# Fitting a minibinder to 4-hydroxy-tetrahydrodipicolinate reductase

The surface this binder covers has two parts: the exposed edge of a β-sheet and, beside it, a helical face that mixes hydrophobic and polar side chains. It belongs to 4-hydroxy-tetrahydrodipicolinate reductase from Pseudomonadota, an enzyme of lysine biosynthesis. The structures here are models, so every effect on binding is a prediction rather than a measurement.

The target sequence is: MNTNIVINGFFGRMGQAILEESLNIADVNIVAGCDINTNSQESSQVEVTNSLNKIKSPFDVVIDFSLAAATVDVVTECVDLNKPVVIGTTGHNSSQLSNIEKLSSSIPILLAPNMSIGVNTTLSAIREIARALQTYNVHITETHHKNKIDSPSGTALKIANVICDARGKTLGNISDDKCPIKFTSIREDVAIGTHEVIFRGERDSVTITHIADDRSIFARGSIDTAVWLSSQNPGFYSYNDYMKSMS

The 91-residue starting binder is: MADDSKLKELVKRLAANGDDDEEIARYFAESIRRVAAIFGLSADELISLAEPVEYESDEDADVGTLTFNPAALRKKSGGGSTLIVKYRRYS

Structure prediction before any mutation:
């Protein structure tokens, strides 16, 4: 009935966002947190420790938003405790990914670089449209806050790779004249994140736009995948595996 | 996929002004069926989940617009993002 969740990286921005969003979900409890920075335990309403094995509260699943360098150790602790783990941390090298996958023989592990159901639904739709409209020219426009330094956004590059993969091609150098995808980056005072993908043919076009209205979408997606993962058999899962289960 | 009554009513509403409008309305009806299929939905289910379908016509193009909460397409509650699909047919 209720899913008891532990947040690793509890005092981080995503950890706190997950705690806040959990208050809007009836069948979920954040029962404890784990963070190497236990000195920040001011108004915590839950148990916070510096190691998962010190948690006294019973729990079903761990959500991890920490560092790529720490992930294998976190997953190893979850294996020792026999607890599933959702990994939202990004930036793993191939060796780290291989080790995480090996550990998934012992527990359910879900790893996803983007925890938004909206973003992942959009990527799924883009993949299918790219397969269907293989001759259409592609233009990706993304709009973010003026403070965003990277251009194009990581999500725009992910979209481009999904399109190319669906077409049996590689993206290559995005500055090359032969790059199959054109990018436009817009920076505005009030944008959270918007991605527009235009597939343009001779007589028509199809446009898919995703607008992030609230950063809580990433926190909500982390909780939703954790609840789902808590009832799975050991294995290595993607966000797509979670979305397929909803059919 | 079996039940298209909402889609048929939408086509009738969009086609009210002549033969060219009927052809364009059928283009958008087929586009809606295609989007619905991507999400494993019937056309009527997709229409029920979207904001009212918008249709605009000018000298250069006819544009149909579908706006959704993407969580609702996956039968989940929640908000915080918007998905917009536009089909544009050039004149």
């Amino acid at each position: 009935m209720n899913t008891n969740i532990v947040i690793n990286g509890f005092f981080g921005r995503m950890g706190q966002a997950i705690l806040e969003e959990s208050l809007n979900i009836a069948d979920v409890n954040i029962v404890a947190g784990c963070d190497i920075n236990t000195n920040s335990q001011e108004s915590s309403q839950v148990e916070v420790t510096n190691s998962l094995n010190k948690i006294k509260s019973p729990f079903d699943v761990v959500i991890d938003f920490s560092l790529a360098a720490a992930t294998v150790d976190v997953v190893t602790e979850c294996v020792d405790l026999n607890k599933p783990v959702v990994i939202g941390t990004t930036g793993h090298n191939s060796s780290q990914l291989s080790n995480i996958e090996k550990l998934s023989s012992s527990i359910p592990i879900l790893l996803a670089p983007n925890m938004s159901i909206g973003v992942n639904t959009t990527l799924s739709a883009i993949r299918e449209i790219a397969r269907a409209l293989q001759t259409y020219n592609v233009h990706i426009t993304e709009t973010h806050h003026k403070n965003k330094i990277d251009s194009p956004s990581g999500t725009a590059l992910k979209i481009a790779n999904v399109i190319c993969d669906a077409r049996g091609k590689t993206l290559g150098n995005i500055s090359d004249d032969k790059c199959p995808i054109k990018f436009t980056s817009i920076r505005e005072d009030v944008a959270i994140g918007t991605h527009e993908v235009i597939f343009r043919g001779e007589r028509d076009s199809v446009t898919i736009t995703h607008i992030a209205d609230d950063r809580s979408i990433f926190a909500r997606g982390s909780i939703d995948t954790a609840v789902w993962l808590s009832s799975q058999n050991p294995g290595f899962y993607s966000y797509n595996d979670y979305m397929k289960s909803m059919s | 996929m079996a039940d298209d009554s909402k889609l048929k009513e939408l086509v009738k509403r969009l086609a009210a002004n002549g033969d060219d409008d009927e052809e364009i309305a059928r283009y958008f009806a087929e586009s809606i069926r295609r989007v619905a299929a991507i999400f494993g939905l019937s056309a009527d289910e997709l229409i029920s989940l979207a904001e009212p379908v918008e249709y605009e016509s000018d000298e250069d193009a006819d544009v149909g617009t579908l706006t959704f909460n993407p969580a609702a397409l996956r039968k989940k509650s929640g908000g915080g993002s918007t998905l917009i699909v536009k089909y544009r047919r050039y004149s």

The binder's third strand pairs with the target's sheet edge, from S205 to I211, while its second and fourth helices rest against the target's helical face, around T121 and A125. A short loop joins helix 4 to that strand. Each mutant is made from the best design so far, which I call the template, and compared with it. Mutations are always in the binder.

## Helix 2 and the pairing strand

The first mutant carries R26E, which reverses the charge of a helix 2 residue with no lasting contact to the target. As a variant of the template, R26E is predicted to be the stronger binder. The glutamate makes no steady contact either, although its neighbor Y27 now rests against the target's D204. The contacts do little to explain the gain, which may come from overall charge or a small shift of the helix. R26E joins the template.

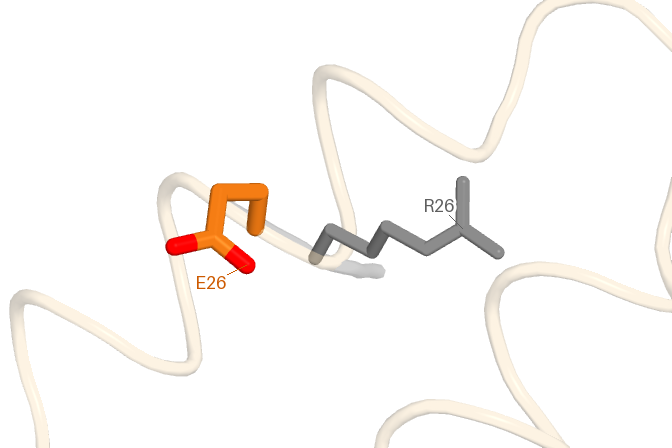
R26E, with no target residue near enough to draw; in these close-ups the old side chain is gray, the new one orange and target residues blue. In every panel, a dashed line is a polar contact in that particular model; a bond that most other predictions lack is treated as absent in the text.

T82H sits in the pairing strand, where the threonine forms a backbone hydrogen bond with the target's I211 and another hydrogen bond to D213. The binder bearing T82H is expected to engage the target far less tightly than the template does. Yet histidine keeps both bonds and also leans against I211, so no missing contact accounts for the drop. Threonine branches at its β-carbon, a shape that favors strands, and that shape may be what matters. T82 stays.

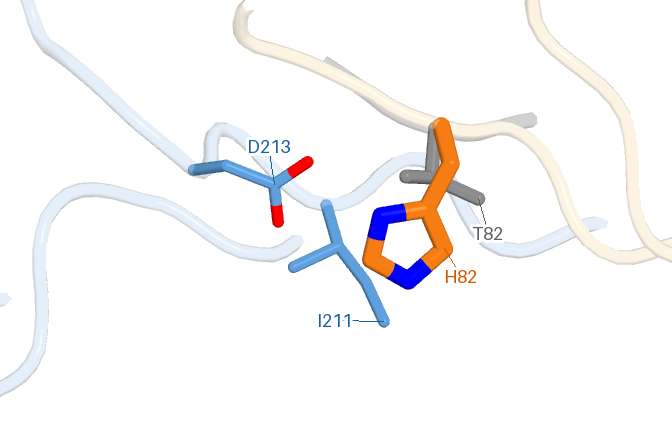
T82H beside the target's I211 and D213.

R34K swaps one positive side chain for another in helix 2, where the arginine has no consistent partner on the target. Following R34K, the target should be bound less well than by the template. Lysine only grazes the target's A132, and elsewhere the binder's Y27, S81 and Y90 lose contacts with D204, I217 and S205, respectively. Positive charge alone is apparently not enough here, and the arginine is kept.

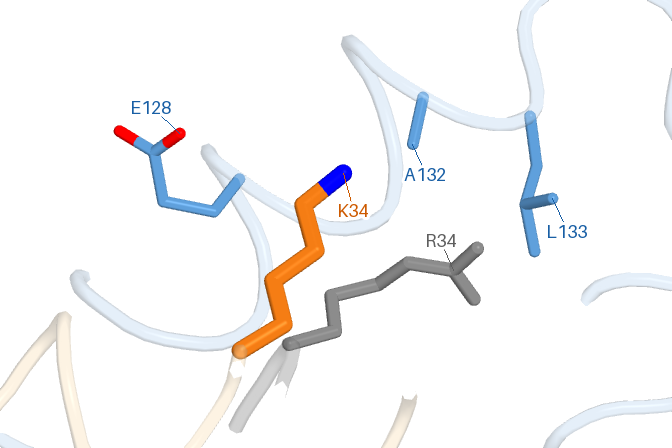
R34K near the target's E128, A132 and L133.

S31L replaces a small polar residue in helix 2 that makes no steady contact across the interface. Versus the template, the S31L variant is predicted to be the stronger binder. Leucine reaches the target's I129, and the helix's other contacts rearrange. The binder's Y27 leaves D204 to hydrogen-bond with the backbone of A132 and lie against L133, R34 meets E128, and I38 lets go of A125. The likely benefit is that leucine covers a hydrophobic spot that serine leaves open. The template now carries R26E and S31L.

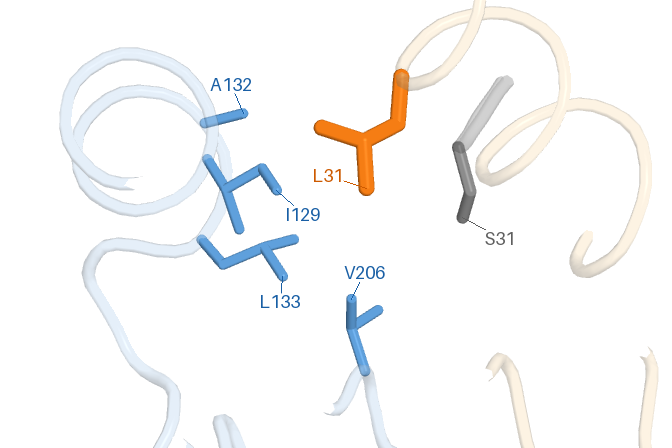
S31L with the target's I129, A132, L133 and V206, the old binder laid onto the new pose.

## The connecting loop

S77P changes a loop serine that, in the current template, has no regular contact with the target. The way I read the models, S77P is a non-event for binding. Proline finds no partner either, though the binder's F39 picks up the target's A125. The loop seems able to accept a more rigid backbone at this point, but with no predicted gain the serine remains.

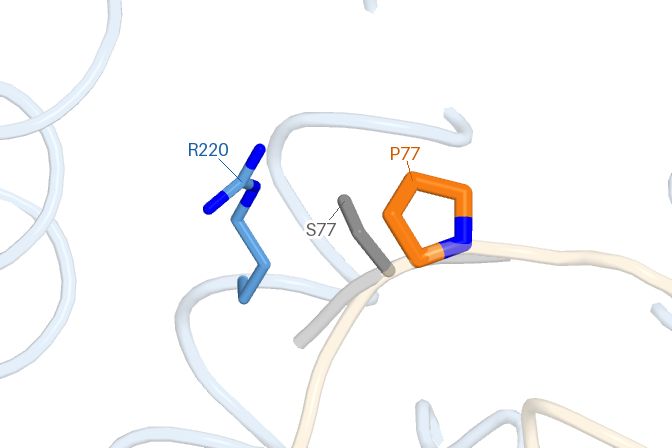
S77P near the target's R220.

Two residues along, G79I puts a branched side chain on a glycine that just brushes the target's I217. The resulting binder is computed to be much looser than the template. Isoleucine gets no more out of I217, while the binder's R34 loses the target's A132 and K76 loses I117. Glycine can adopt backbone angles that isoleucine strongly disfavors, and the loop may need those to lead into the strand. G79 is retained.

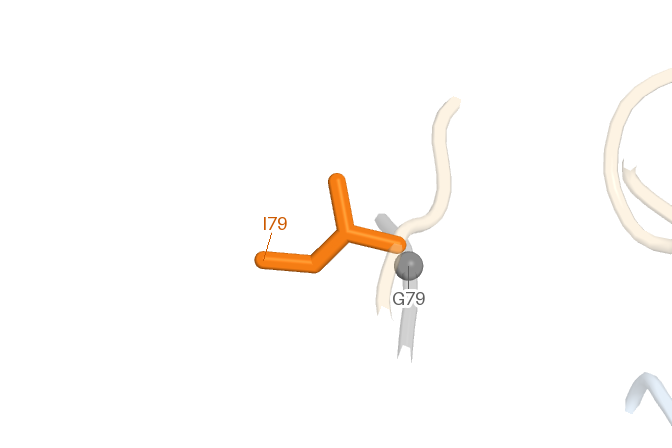
G79I, with no target residue close enough to be drawn.

G78M alters the adjacent glycine, which has no persistent contact with the target. This variant is predicted to be a far weaker binder than the template. Methionine does reach the target's I117, but the binder's P70 comes away from T121. A new hydrophobic contact may be poor payment for disturbing a flexible turn and the helix leading into it. The template keeps G78.

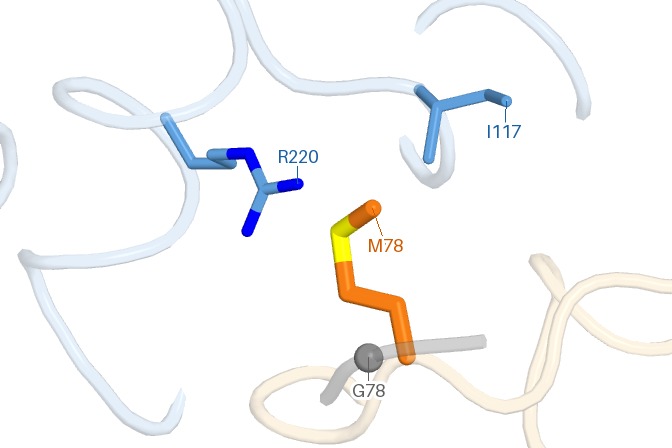
G78M alongside the target's I117 and R220.

## Helix 4

P70M replaces a helix 4 proline that nestles against the target's G118 and T121. The binder bearing P70M is expected to engage the target much less tightly than the template does. The model cannot place it with confidence, so there are no new contacts to interpret. Plausibly the compact ring suits the close approach to G118, or helps shape the helix, in a way a long flexible chain cannot. The proline stays.

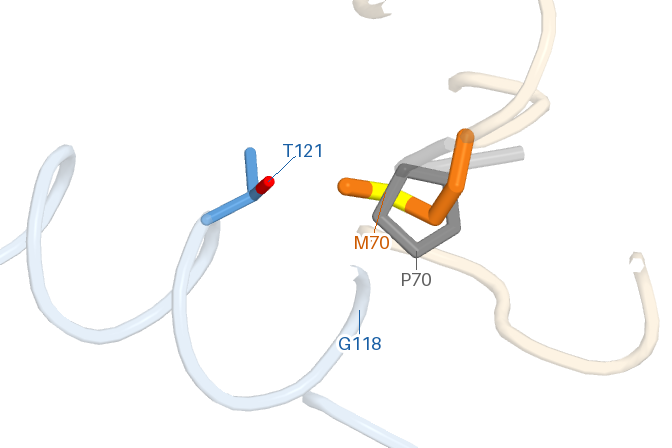
P70M with the target's G118 and T121.

R74M removes the charge from an arginine that lies against the target's I117, M243 and M246 and hydrogen-bonds to T121 and S124. Following R74M, the target should be bound about as well as by the template. Methionine keeps I117 and M243 while giving up M246 and the hydrogen bonds. This suggests that much of arginine's value here lies in covering hydrophobic surface, which methionine also does well. The template is unchanged.

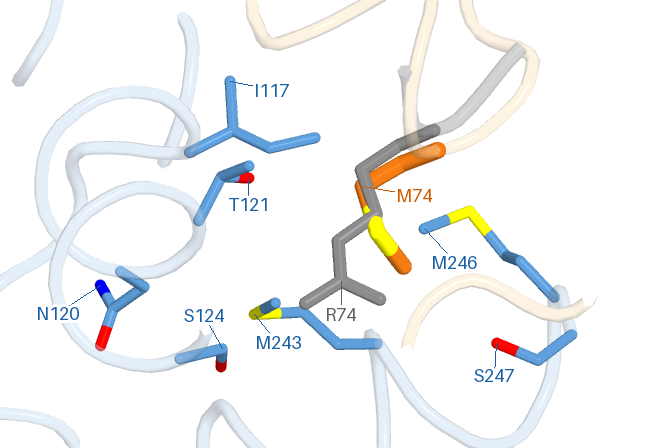
R74M among target residues including I117, T121, S124, M243 and M246.

## Across the strand and both helices

T82M returns to the strand threonine that bonds with the target's I211 backbone and with D213. Versus the template, this variant is predicted to be by far the weaker binder. Methionine keeps the backbone bond and touches I211 but has no bond to D213. The binder's G80 also loses its backbone bond with D214, and Y27 its bond to A132. Since histidine keeps the D213 bond and still fares badly, the more likely common cause is the loss of a small, β-branched side chain. T82 stays again.

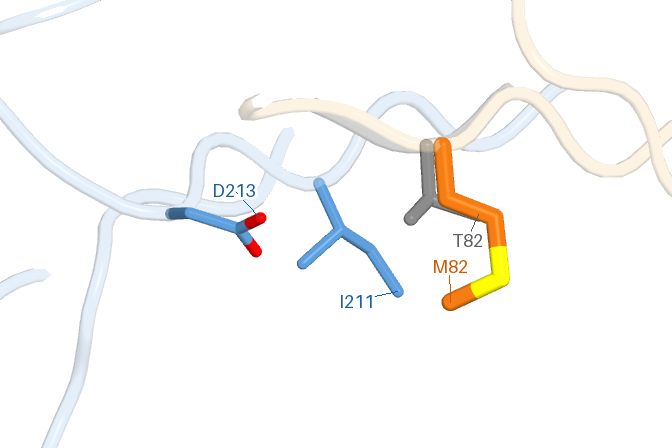
T82M next to the target's I211 and D213.

R74K keeps the charge on the helix 4 residue that spans the target's I117, M243, M246, T121 and S124. As I read the prediction, R74K is a large loss for binding. Lysine holds on to I117 alone. In the strand, the binder's L83 and V85 gain H210 and I208, but in helix 2, Y27 and R34 lose A132 and V35 loses I129. Arginine and methionine both reach the target's M243 and lysine does not, so covering that patch seems to count for more than charge. R74 is kept.

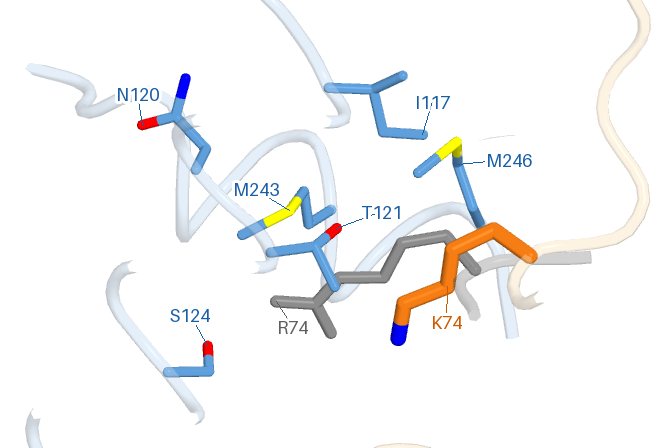
R74K with nearby target residues including I117, T121, S124, M243 and M246.

R34Y revisits the helix 2 arginine, which since S31L rests against the target's E128 and A132 and forms a salt bridge with E128. The resulting binder is computed to be far looser than the template. Tyrosine touches E128 but cannot form the salt bridge. The binder's V85 gains I208, while L31 and V35 both lose I129 and Y27 loses its bond to A132. Taken with the earlier lysine mutant, this suggests that arginine's particular reach and flat, charged tip help seat helix 2. It remains in the template.

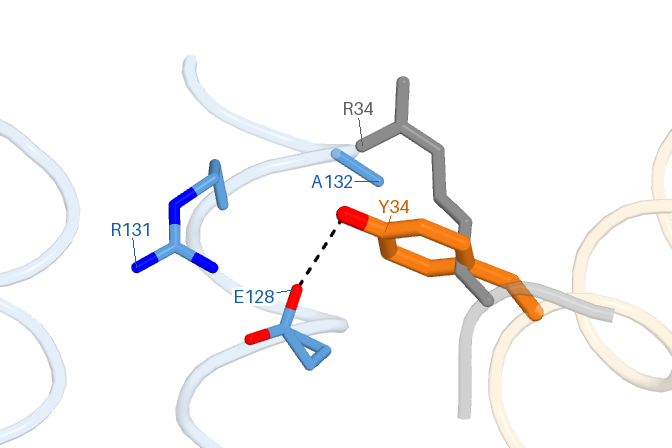
R34Y facing the target's E128, R131 and A132.

A71K lengthens a helix 4 alanine that only skims the target's I117. This variant is predicted to be a much weaker binder than the template, and the model finds no reliable placement for it. With no contacts to go on, I can only infer that a long, charged side chain is hard to accommodate beside hydrophobic I117. The alanine is retained.

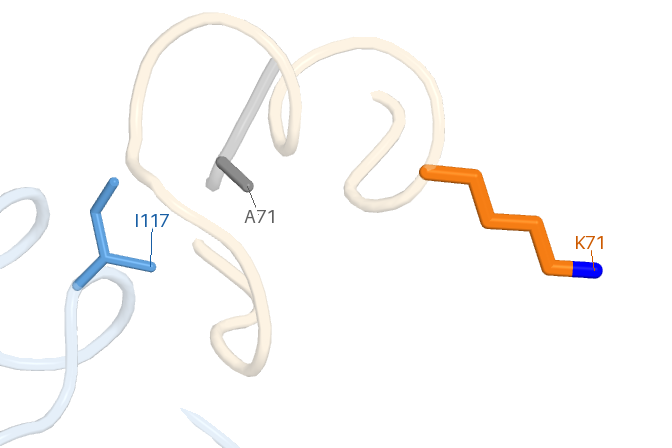
A71K near the target's I117, with the variant laid onto the earlier design's pose.

Y27E replaces the helix 2 tyrosine that hydrogen-bonds to the backbone of the target's A132 and lies against L133. The binder bearing Y27E is expected to engage the target about as tightly as the template does. Glutamate makes no steady contact, while the binder's V85 gains I208. The tyrosine's contacts appear to be dispensable, or else offset by that adjustment in the strand. Y27E is not carried forward.

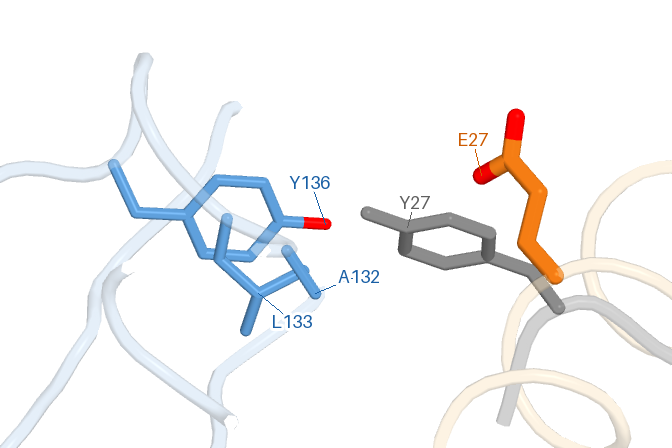
Y27E near the target's A132, L133 and Y136.

## The start of the pairing strand

S81H enlarges a serine that both touches and hydrogen-bonds to the target's H210. Following S81H, the target should be bound about as well as by the template. Histidine trades H210 for G118 and I217. Elsewhere, the binder's D21 forms a salt bridge with the target's R203, and F39 meets A125. A larger side chain can apparently find room here, with new contacts perhaps making up for the old. The serine stays.

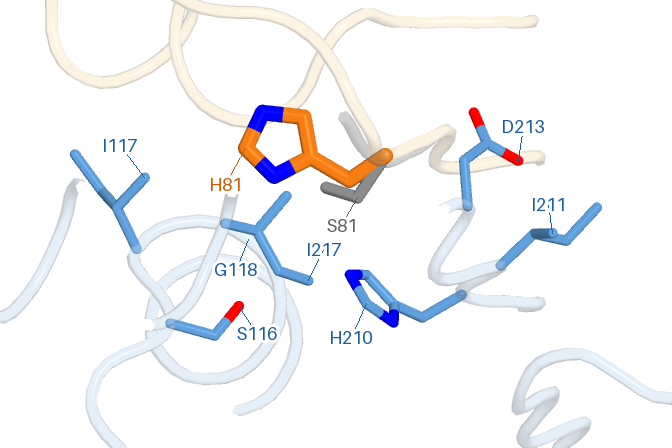
S81H among target residues including G118, H210 and I217.

S81V puts a hydrophobic, β-branched residue in place of the same serine, the partner of the target's H210. Versus the template, S81V is predicted to be much the weaker binder, and its position on the target is left uncertain. Size alone is an unlikely cause, given that histidine is tolerated. Valine may crowd the interface by branching so near the backbone, or the site may prefer a polar group. The mutation is dropped.

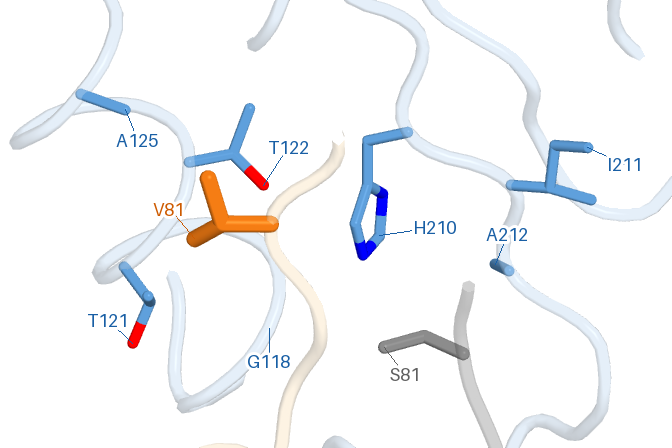
S81V with target residues including G118, T122 and H210, the variant laid onto the earlier design's pose.

## What this surface asks of a binder

The best design overall carries R26E and S31L. It is predicted to bind far better than the starting binder, and its interface is modelled with confidence.

Its sequence is: MADDSKLKELVKRLAANGDDDEEIAEYFAELIRRVAAIFGLSADELISLAEPVEYESDEDADVGTLTFNPAALRKKSGGGSTLIVKYRRYS

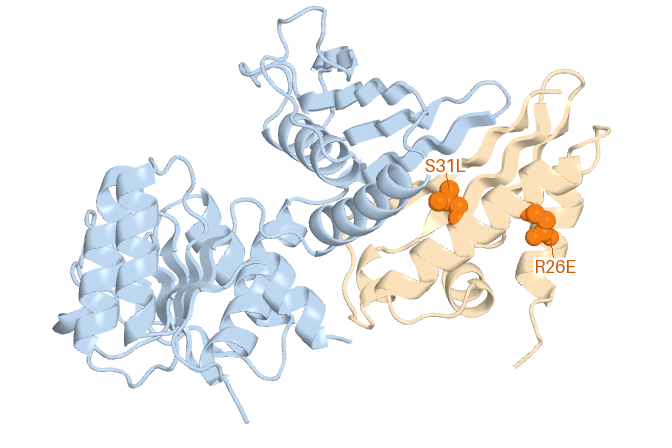
The final complex, with the target in pale blue, the binder in pale orange and the side chains that differ from the start as orange spheres.

Along the sheet edge, the predictions favor continuous backbone pairing, with the binder's T82, I84, K86 and R88 opposite the target's I211, T209, T207 and S205, and G80 and Y90 securing the ends. Position 82 does best with small, β-branched threonine. Next door, position 81 accepts polar serine or histidine but not valine. In the preceding loop, the models favor glycine at 78 and 79, even where a larger residue could reach the target.

On the helical face, they favor a hydrophobic leucine at binder position 31 to cover the target's I129, and arginine at 34 opposite E128. Glutamate is preferred to arginine at 26, for reasons the contacts leave unclear, and Y27 is replaceable. Helix 4 does best with compact residues at 70 and 71, near the target's G118 and I117, and with arginine or methionine at 74, reaching across I117 and M243.

The changes the predictions warn against are added bulk at 70, 71, 78, 79 and 82, tyrosine at 34, and lysine as a stand-in for arginine at either 34 or 74.